# Reading a Nanobody Interface Through Its Mutations

The target is the lysozyme inhibitor LprI N-terminal domain-containing protein from Paracoccus sp. SM22M-07, possibly shown here as a single domain.

Target: MLPMLVKPALSQVQCPLPSMAECAIAFGTFSSQMSIDYCVSYLDHEYRNSIIEYVQCVDVDPSLSNAQKDRDTQYAISVYNQSIELFACRLRGDPIC

Starting nanobody, the first parent sequence, numbered straight along the chain: QVQLQESGGGLVQPGGSLRLSCAASGRTSLSYAAGWFRQAPGKGREFVASITLSDGSTDYTDSVKGRFTISRDNAKNTMYLQMNNLKPEDTATYYCARRLLKSFGYGESYYDHWGQGTQVTVSS

The two are predicted to dock like this:
Amino acid sequence: MLPMLVKPALSQVQCPLPSMAECAIAFGTFSSQMSIDYCVSYLDHEYRNSIIEYVQCVDVDPSLSNAQKDRDTQYAISVYNQSIELFACRLRGDPIC
Amino acid sequence: QVQLQESGGGLVQPGGSLRLSCAASGRTSLSYAAGWFRQAPGKGREFVASITLSDGSTDYTDSVKGRFTISRDNAKNTMYLQMNNLKPEDTATYYCARRLLKSFGYGESYYDHWGQGTQVTVSS
Repeated sequence: MLPMLVKPALSQVQCPLPSMAECAIAFGTFSSQMSIDYCVSYLDHEYRNSIIEYVQCVDVDPSLSNAQKDRDTQYAISVYNQSIELFACRLRGDPIC
Repeated sequence: QVQLQESGGGLVQPGGSLRLSCAASGRTSLSYAAGWFRQAPGKGREFVASITLSDGSTDYTDSVKGRFTISRDNAKNTMYLQMNNLKPEDTATYYCARRLLKSFGYGESYYDHWGQGTQVTVSS
């Protein structure tokens, strides 16, 4: 299996796969309260919307079975949840995540 | 992906009870939470109650605590709002909704799928 795994190709290349939120995965602690506030806003708006758009795209793809749609949706949810967990880890300043 | 349909609204006297139902169809298995909102004429939609689908924990707006109970029946893919001791200020269109993601907030902007609404009128 390729190191990346169950690649998002399960959703077909037409649905743009969301990546982890960059403000959550950046190395090091947050430099200011402003950058923390930006990341919270981004996670709740632009990033959340990108996850939802992907899920909606998957849902209407006629080439996917219901089982494939469920797996691709769960993948997008797990990417979102991992971004939230990494945000919390970065906020604490502890690289053990 | 998910379609939601409310039922059970109607006209009721103050102090009366109603039970709203929200039937879900389509791909129902992955939502984080489900909830009820209401909208009185000329006002914004306000949160009423929610239930977290993984652990069944509930939350309620202050004005309905002790009077309303949110619940669900997984076998029927249906969520309920039992409304007791109804008051004229409970008059509104009631909407069920589902949210895919946990996120940080609980307002209506976090809910991704909505029913069409059912009218509840509390009047003598």

Every structure and every verdict on binding below was computed by structure prediction; none was measured.

## 1. p.Arg27Trp with p.Leu100Phe

This design carried p.Arg27Trp in CDR1 and p.Leu100Phe in CDR3, and it underperformed the parent sequence in silico, so the parent was kept. In the parent, the binder's Arg27 formed salt bridges with the target's Asp59 and Asp70, and its side chain also hydrogen-bonded to Thr73 and to the backbone of Lys69. Leu100 lay against the target's Ile52, Val55 and Ile77. The new contacts could not be modelled reliably. Tryptophan carries no positive charge to offer the two aspartates, which may have contributed, though the two mutations were not separated.

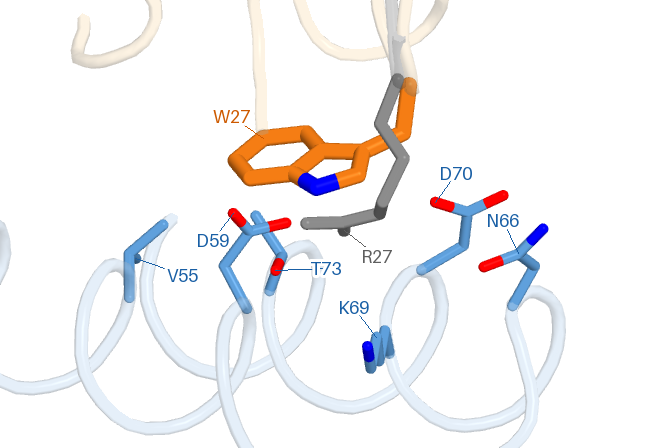
Close-up of p.Arg27Trp laid onto the parent's pose, near the target's Asp59, Lys69, Asp70 and Thr73; the old side chain is gray, the new one orange and the target's residues blue. In every panel, a dashed line is a polar contact in that particular model; the text goes by what most predictions agree on, which may be fewer bonds.

## 2. p.Phe104Leu, p.Tyr111Arg and p.Asp112Asn

Three CDR3 mutations were made together: p.Phe104Leu, p.Tyr111Arg and p.Asp112Asn. Predicted binding was weaker, and the parent sequence stayed in place. Phe104 had been packed among the target's Val40, Leu43, Asp44, Ile84 and Phe87, with a backbone hydrogen bond to Asp44. Tyr111 made only slight contact with the target's Arg48, while Asp112 formed a salt bridge with it. No trustworthy placement emerged for the replacements. One plausible factor is that Arg111 brought a second positive charge close to Arg48.

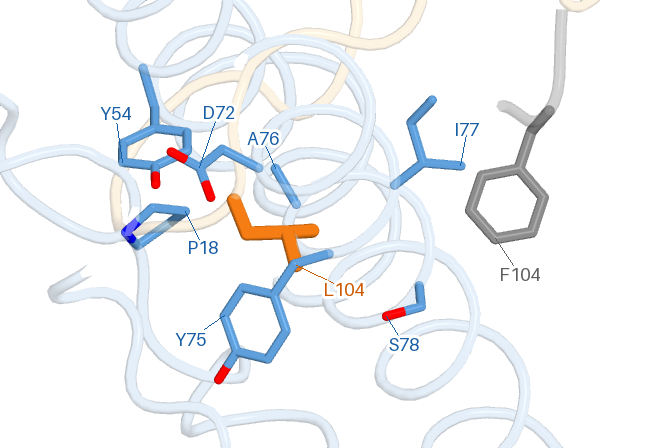
Close-up of p.Phe104Leu laid onto the parent's pose, with the target's Tyr54, Tyr75 and Ile77 among the residues drawn.

## 3. p.Leu100His, p.Tyr111Leu and p.Asp112Ser

Here p.Leu100His was combined with p.Tyr111Leu and p.Asp112Ser. The result was a large predicted loss, and the parent sequence was retained. Leu100 had been resting on the target's Ile52, Val55 and Ile77, and Asp112 had been paired with Arg48. The modelled interface was too uncertain to show what replaced those contacts. Histidine is more polar than leucine and probably suited that greasy patch less well, but the share of each mutation is unknown.

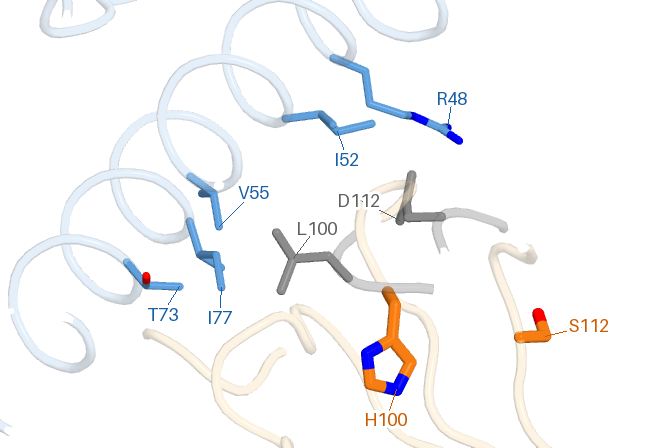
Close-up of p.Leu100His and p.Asp112Ser, with the target's Arg48, Ile52, Val55, Thr73 and Ile77.

## 4. p.Tyr110Arg, p.Tyr111Pro and p.Asp112Leu

Three neighbors in CDR3 changed at once: p.Tyr110Arg, p.Tyr111Pro and p.Asp112Leu. By the score this design was far inferior, so it was not carried forward. In the parent sequence, Tyr110 hydrogen-bonded to the target's Asp44, lay against Asp44 and Arg48, and made a backbone hydrogen bond to Arg48. Asp112 added its salt bridge to that same arginine. The new contacts could not be resolved. Arg110 probably met some repulsion from Arg48, since both are positively charged.

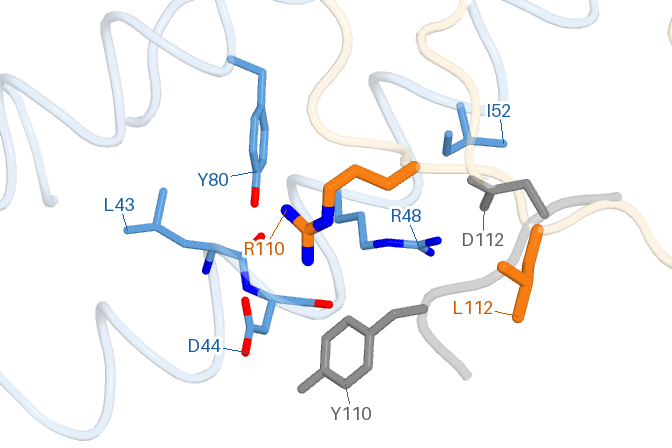
Close-up of p.Tyr110Arg and p.Asp112Leu laid onto the parent's pose, with the target's Leu43, Asp44, Arg48, Ile52 and Tyr80.

## 5. p.Leu100Trp with p.Tyr110Asn

With p.Leu100Trp and p.Tyr110Asn introduced together, predicted affinity decreased, and the parent sequence held its place. The mutations replaced a leucine seated on the target's Ile52, Val55 and Ile77, and a tyrosine that touched both Asp44 and Arg48. Neither new side chain was placed with confidence. Tryptophan is much bulkier than leucine and may have been hard to accommodate, although the loss of Tyr110 could equally have mattered.

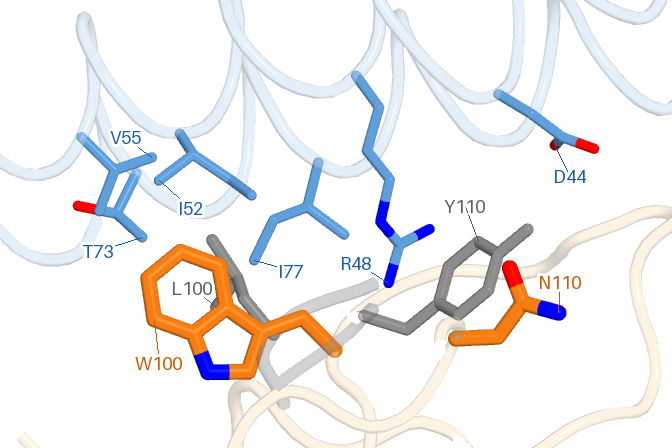
Close-up of p.Leu100Trp and p.Tyr110Asn, with the target's Asp44, Arg48, Ile52, Val55, Thr73 and Ile77.

## 6. p.Leu100His with p.Phe104Ile

This design paired p.Leu100His with p.Phe104Ile. It was inferior by the score, and the parent sequence went forward unchanged. Both positions had been packed against largely hydrophobic target surface: Leu100 on Ile52, Val55 and Ile77, and Phe104 on Val40, Leu43, Asp44, Ile84 and Phe87. The variant's own contacts remained unclear. Isoleucine is smaller than phenylalanine and has no ring, so it may have filled the second site poorly.

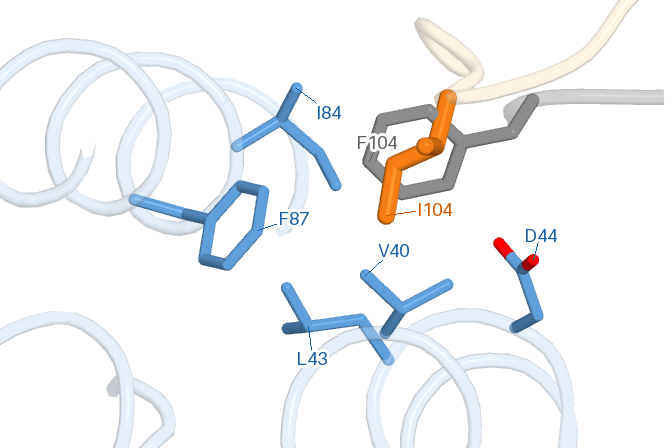
Close-up of p.Phe104Ile, with the target's Val40, Leu43, Asp44, Ile84 and Phe87.

## 7. p.Tyr110Ile

A single mutation, p.Tyr110Ile, outperformed the parent sequence in silico and became the new parent. Ile110 kept the backbone hydrogen bond to the target's Arg48 and still packed against that residue, but the tyrosine's hydrogen bond to Asp44 and its packing there were gone. Elsewhere, the backbone of the binder's Gly105 gained a hydrogen bond to Asp44. That new bond may have made up for part of the loss, yet the contacts do not clearly explain a net gain.

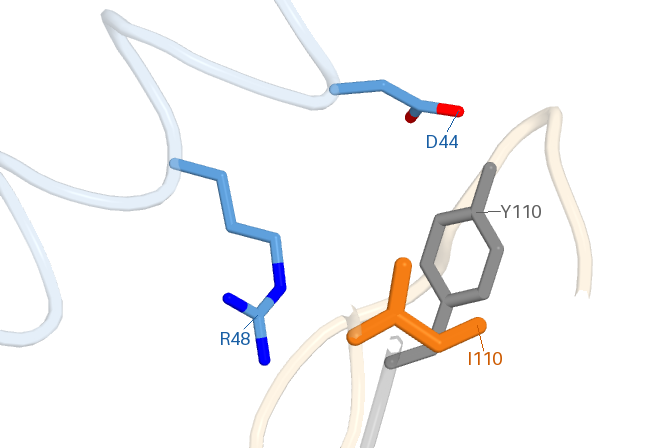
Close-up of p.Tyr110Ile, with the target's Asp44 and Arg48.

## 8. p.Phe104Tyr

On the Ile110 parent, p.Phe104Tyr alone gave weaker predicted binding and was dropped. Phe104 had touched the target's Val40, Leu43, Asp44, Ile84 and Phe87 and made a backbone hydrogen bond to Asp44. Tyr104 kept only Phe87 from that set and added Leu91. The two side chains differ by one hydroxyl group, so the likely problem is a polar group in a mostly hydrophobic pocket.

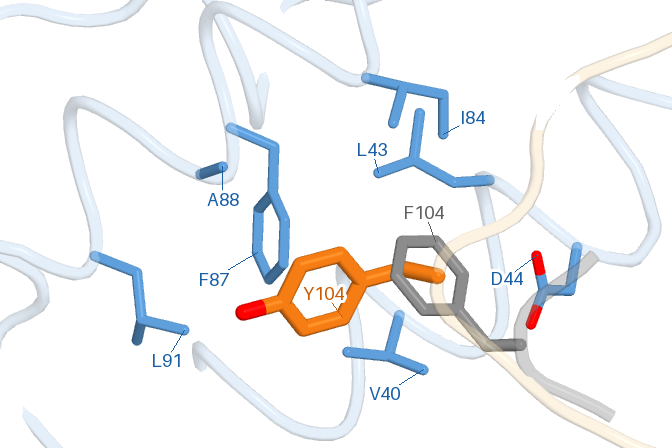
Close-up of p.Phe104Tyr, with the target's Val40, Leu43, Asp44, Ile84, Phe87, Ala88 and Leu91.

## 9. p.Lys102Trp with p.Ile110Tyr

The mutations p.Lys102Trp and p.Ile110Tyr, the second restoring the original tyrosine, produced stronger predicted binding. This design became the parent sequence. Trp102 kept the backbone hydrogen bond to the target's Tyr80 and added packing on Ile84. Tyr110 regained its contacts with Asp44. There were costs: Asp112 lost its salt bridge with Arg48, and the binder's Arg99 now sat near that like-charged residue. Trp102's large aromatic surface against Ile84 is a reasonable explanation for the gain, but the two changes were not tested apart.

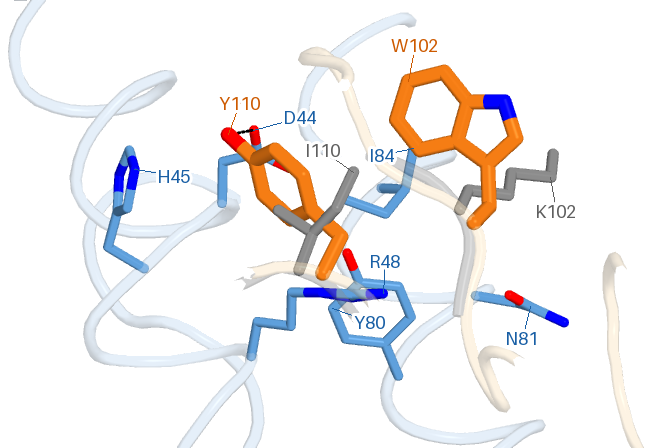
Close-up of p.Ile110Tyr and p.Lys102Trp, with the target's Asp44, His45, Arg48, Tyr80, Asn81 and Ile84.

## 10. p.Leu100Tyr

Made alone on the Trp102 parent, p.Leu100Tyr was a predicted loss, and the parent sequence stood. Leu100 had packed on the target's Ile52, Val55, Thr73 and Ile77, whereas Tyr100 reached only Ile52 and Val55. Gly105 also lost its backbone hydrogen bond to Asp44. The larger, more polar tyrosine apparently did not settle into the leucine's place in this context.

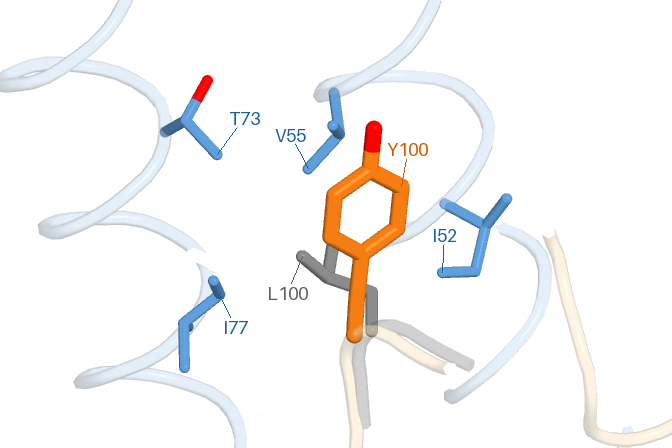
Close-up of p.Leu100Tyr, with the target's Ile52, Val55, Thr73 and Ile77.

## 11. p.Gly105Pro with p.Tyr110Glu

With p.Gly105Pro and p.Tyr110Glu combined, the design fell far below the parent sequence in silico and was set aside. Pro105 made no lasting contact with the target, and the backbone hydrogen bonds from positions 104 and 105 to Asp44 both disappeared. Glu110 kept only its backbone hydrogen bond to Arg48. Asp112 recovered its salt bridge with Arg48, and Gln1 gained a backbone hydrogen bond to Asp59, but neither rescued the score. A negative glutamate was probably a poor neighbor for Asp44.

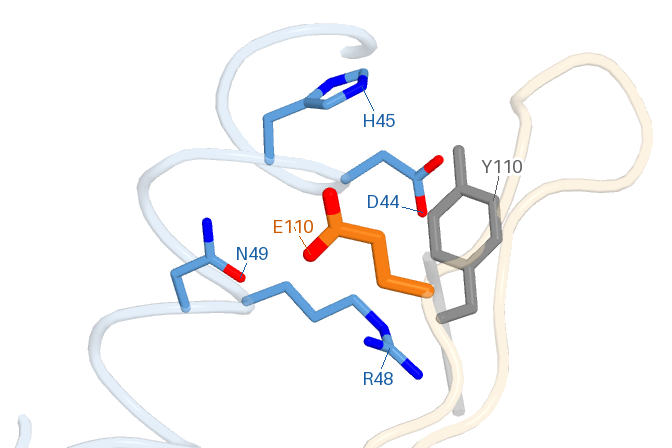
Close-up of p.Tyr110Glu, with the target's Asp44, His45, Arg48 and Asn49.

## 12. p.Asp112Phe

The single mutation p.Asp112Phe caused a large drop in predicted affinity, leaving the parent sequence in place. Asp112 had only grazed the target's Ile52, while Phe112 packed on Ile52 and Gln56. The whole binder shifted: Trp102 moved onto Arg48 and Ile51, and Leu30 lost Thr73 and Gln74. The bulky ring may have forced that shift, so its new local contacts came at the expense of others.

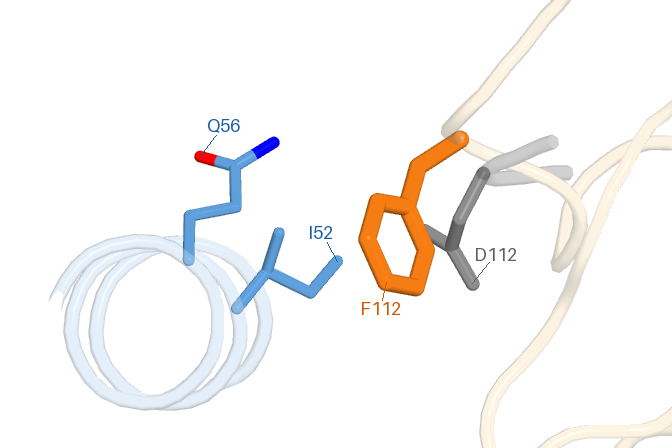
Close-up of p.Asp112Phe, with the target's Ile52 and Gln56.

## 13. p.Leu30Phe with p.Trp102Lys

This design joined p.Leu30Phe in CDR1 to p.Trp102Lys, which restored the starting lysine. It was far inferior by the score and was not kept. Phe30 touched the same target residues as Leu30 had: Asp70, Thr73, Gln74 and Ile77. Lys102, by contrast, lost both the backbone hydrogen bond to Tyr80 and the packing on Ile84. Giving up tryptophan's aromatic surface is the likelier cause, though Phe30 cannot be cleared.

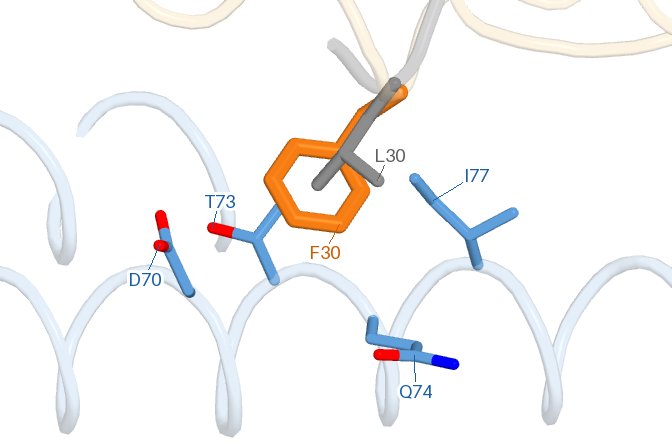
Close-up of p.Leu30Phe, with the target's Asp70, Thr73, Gln74 and Ile77.

## 14. p.Ser29Ala, p.Leu30Asn and p.Leu100Tyr

Here p.Ser29Ala and p.Leu30Asn in CDR1 accompanied p.Leu100Tyr in CDR3. The trio was superior by the score and became the parent sequence. Asn30's side chain hydrogen-bonded to the backbone of the target's Asp70 while still packing on Thr73, Gln74 and Ile77. Tyr100 now held all four of the leucine's contacts, Ile52, Val55, Thr73 and Ile77, which it had not done alone. Ala29 scarcely met the target. Asparagine's polarity suits this partly polar edge, but the combination leaves the credit shared.

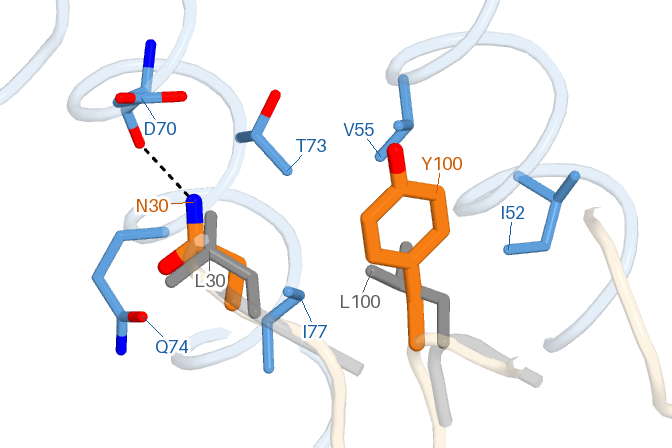
Close-up of p.Leu100Tyr and p.Leu30Asn, with the target's Ile52, Val55, Asp70, Thr73, Gln74 and Ile77.

## 15. p.Leu101Phe with p.Asp112Tyr

The pair p.Leu101Phe and p.Asp112Tyr gave weaker predicted binding than the parent sequence, which was kept. Phe101 still packed on the target's Arg48, Ile51, Ile52, Ile77 and Tyr80, and Tyr112 gained a hydrogen bond to Arg48. However, the backbone hydrogen bonds to Arg48 from positions 101, 102 and 110 were lost, with only Ser109 adding one. The extra aromatic bulk may have disturbed the loop.

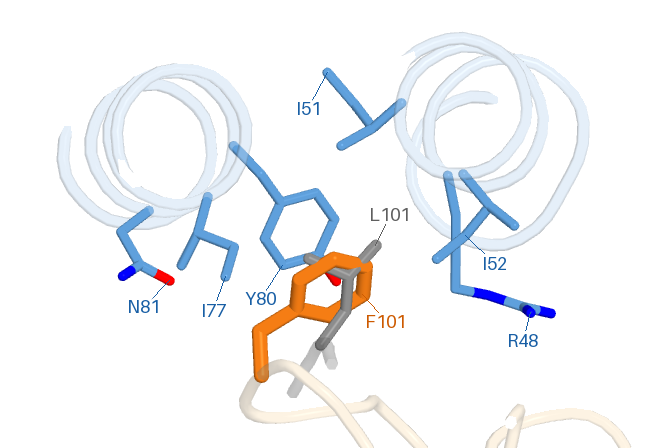
Close-up of p.Leu101Phe, with the target's Arg48, Ile51, Ile52, Ile77, Tyr80 and Asn81.

## 16. p.Leu101Glu

A lone p.Leu101Glu led to a large predicted loss, and the parent sequence was retained. Leu101 had packed on the target's Arg48, Ile51, Ile52, Ile77 and Tyr80. Glu101 gave up all of that packing and made just a backbone hydrogen bond to Asn81. The binder also shifted, and Asn30 lost its bond to Asp70. A charged side chain is a poor match for a mostly hydrophobic site, which probably explains much of the loss.

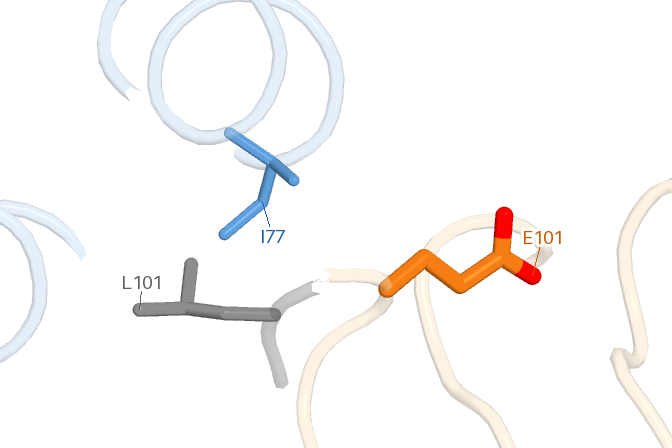
Close-up of p.Leu101Glu, with the old binder laid onto the new pose and the target's Ile77 drawn.

## The best design and what this target wants

The best design was the one with Ala29, Asn30, Tyr100 and Trp102, and its predicted binding was far stronger than the starting nanobody's.

Final nanobody: QVQLQESGGGLVQPGGSLRLSCAASGRTANSYAAGWFRQAPGKGREFVASITLSDGSTDYTDSVKGRFTISRDNAKNTMYLQMNNLKPEDTATYYCARRYLWSFGYGESYYDHWGQGTQVTVSS

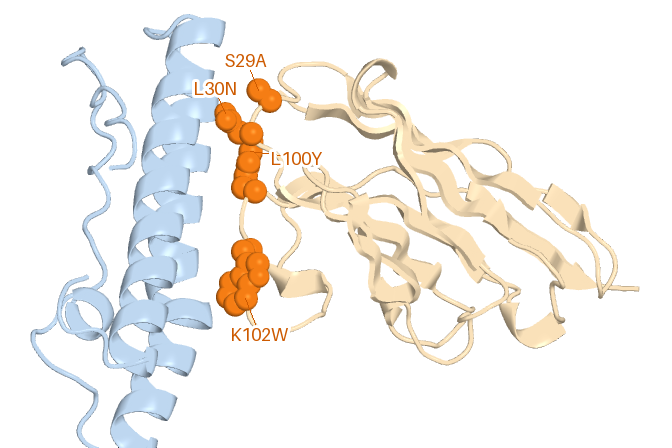
The whole final complex, with the target pale blue, the binder pale orange and the side chains that differ from the start shown as orange spheres.

The predictions favor a hydrophobic CDR3 core set against the target's helices. Position 104 wants phenylalanine: tyrosine alone lost, as did leucine and isoleucine in combinations. Position 101 wants leucine; glutamate was strongly disfavored, and phenylalanine lost alongside another change. Tryptophan is favored at 102, where it packs on Ile84, although it was never tested in isolation.

Position 100 depends on context. Leucine served well, tyrosine succeeded only alongside Ala29 and Asn30, and histidine, phenylalanine and tryptophan appeared only in losing combinations. At 110, tyrosine bridges Asp44 and Arg48. Isoleucine was also tolerated, while arginine, asparagine and glutamate all came in designs that lost.

In CDR1, the predictions favor a positive arginine at 27, facing Asp59 and Asp70, and a small polar asparagine at 30.

Aspartate is best left at 112. Every replacement there accompanied a loss, and phenylalanine failed alone, yet the salt bridge with Arg48 cannot be the whole reason, because a better design did without it. Also best avoided are added positive charge near Arg48, negative charge near Asp44, and bulk that shifts the binder's pose.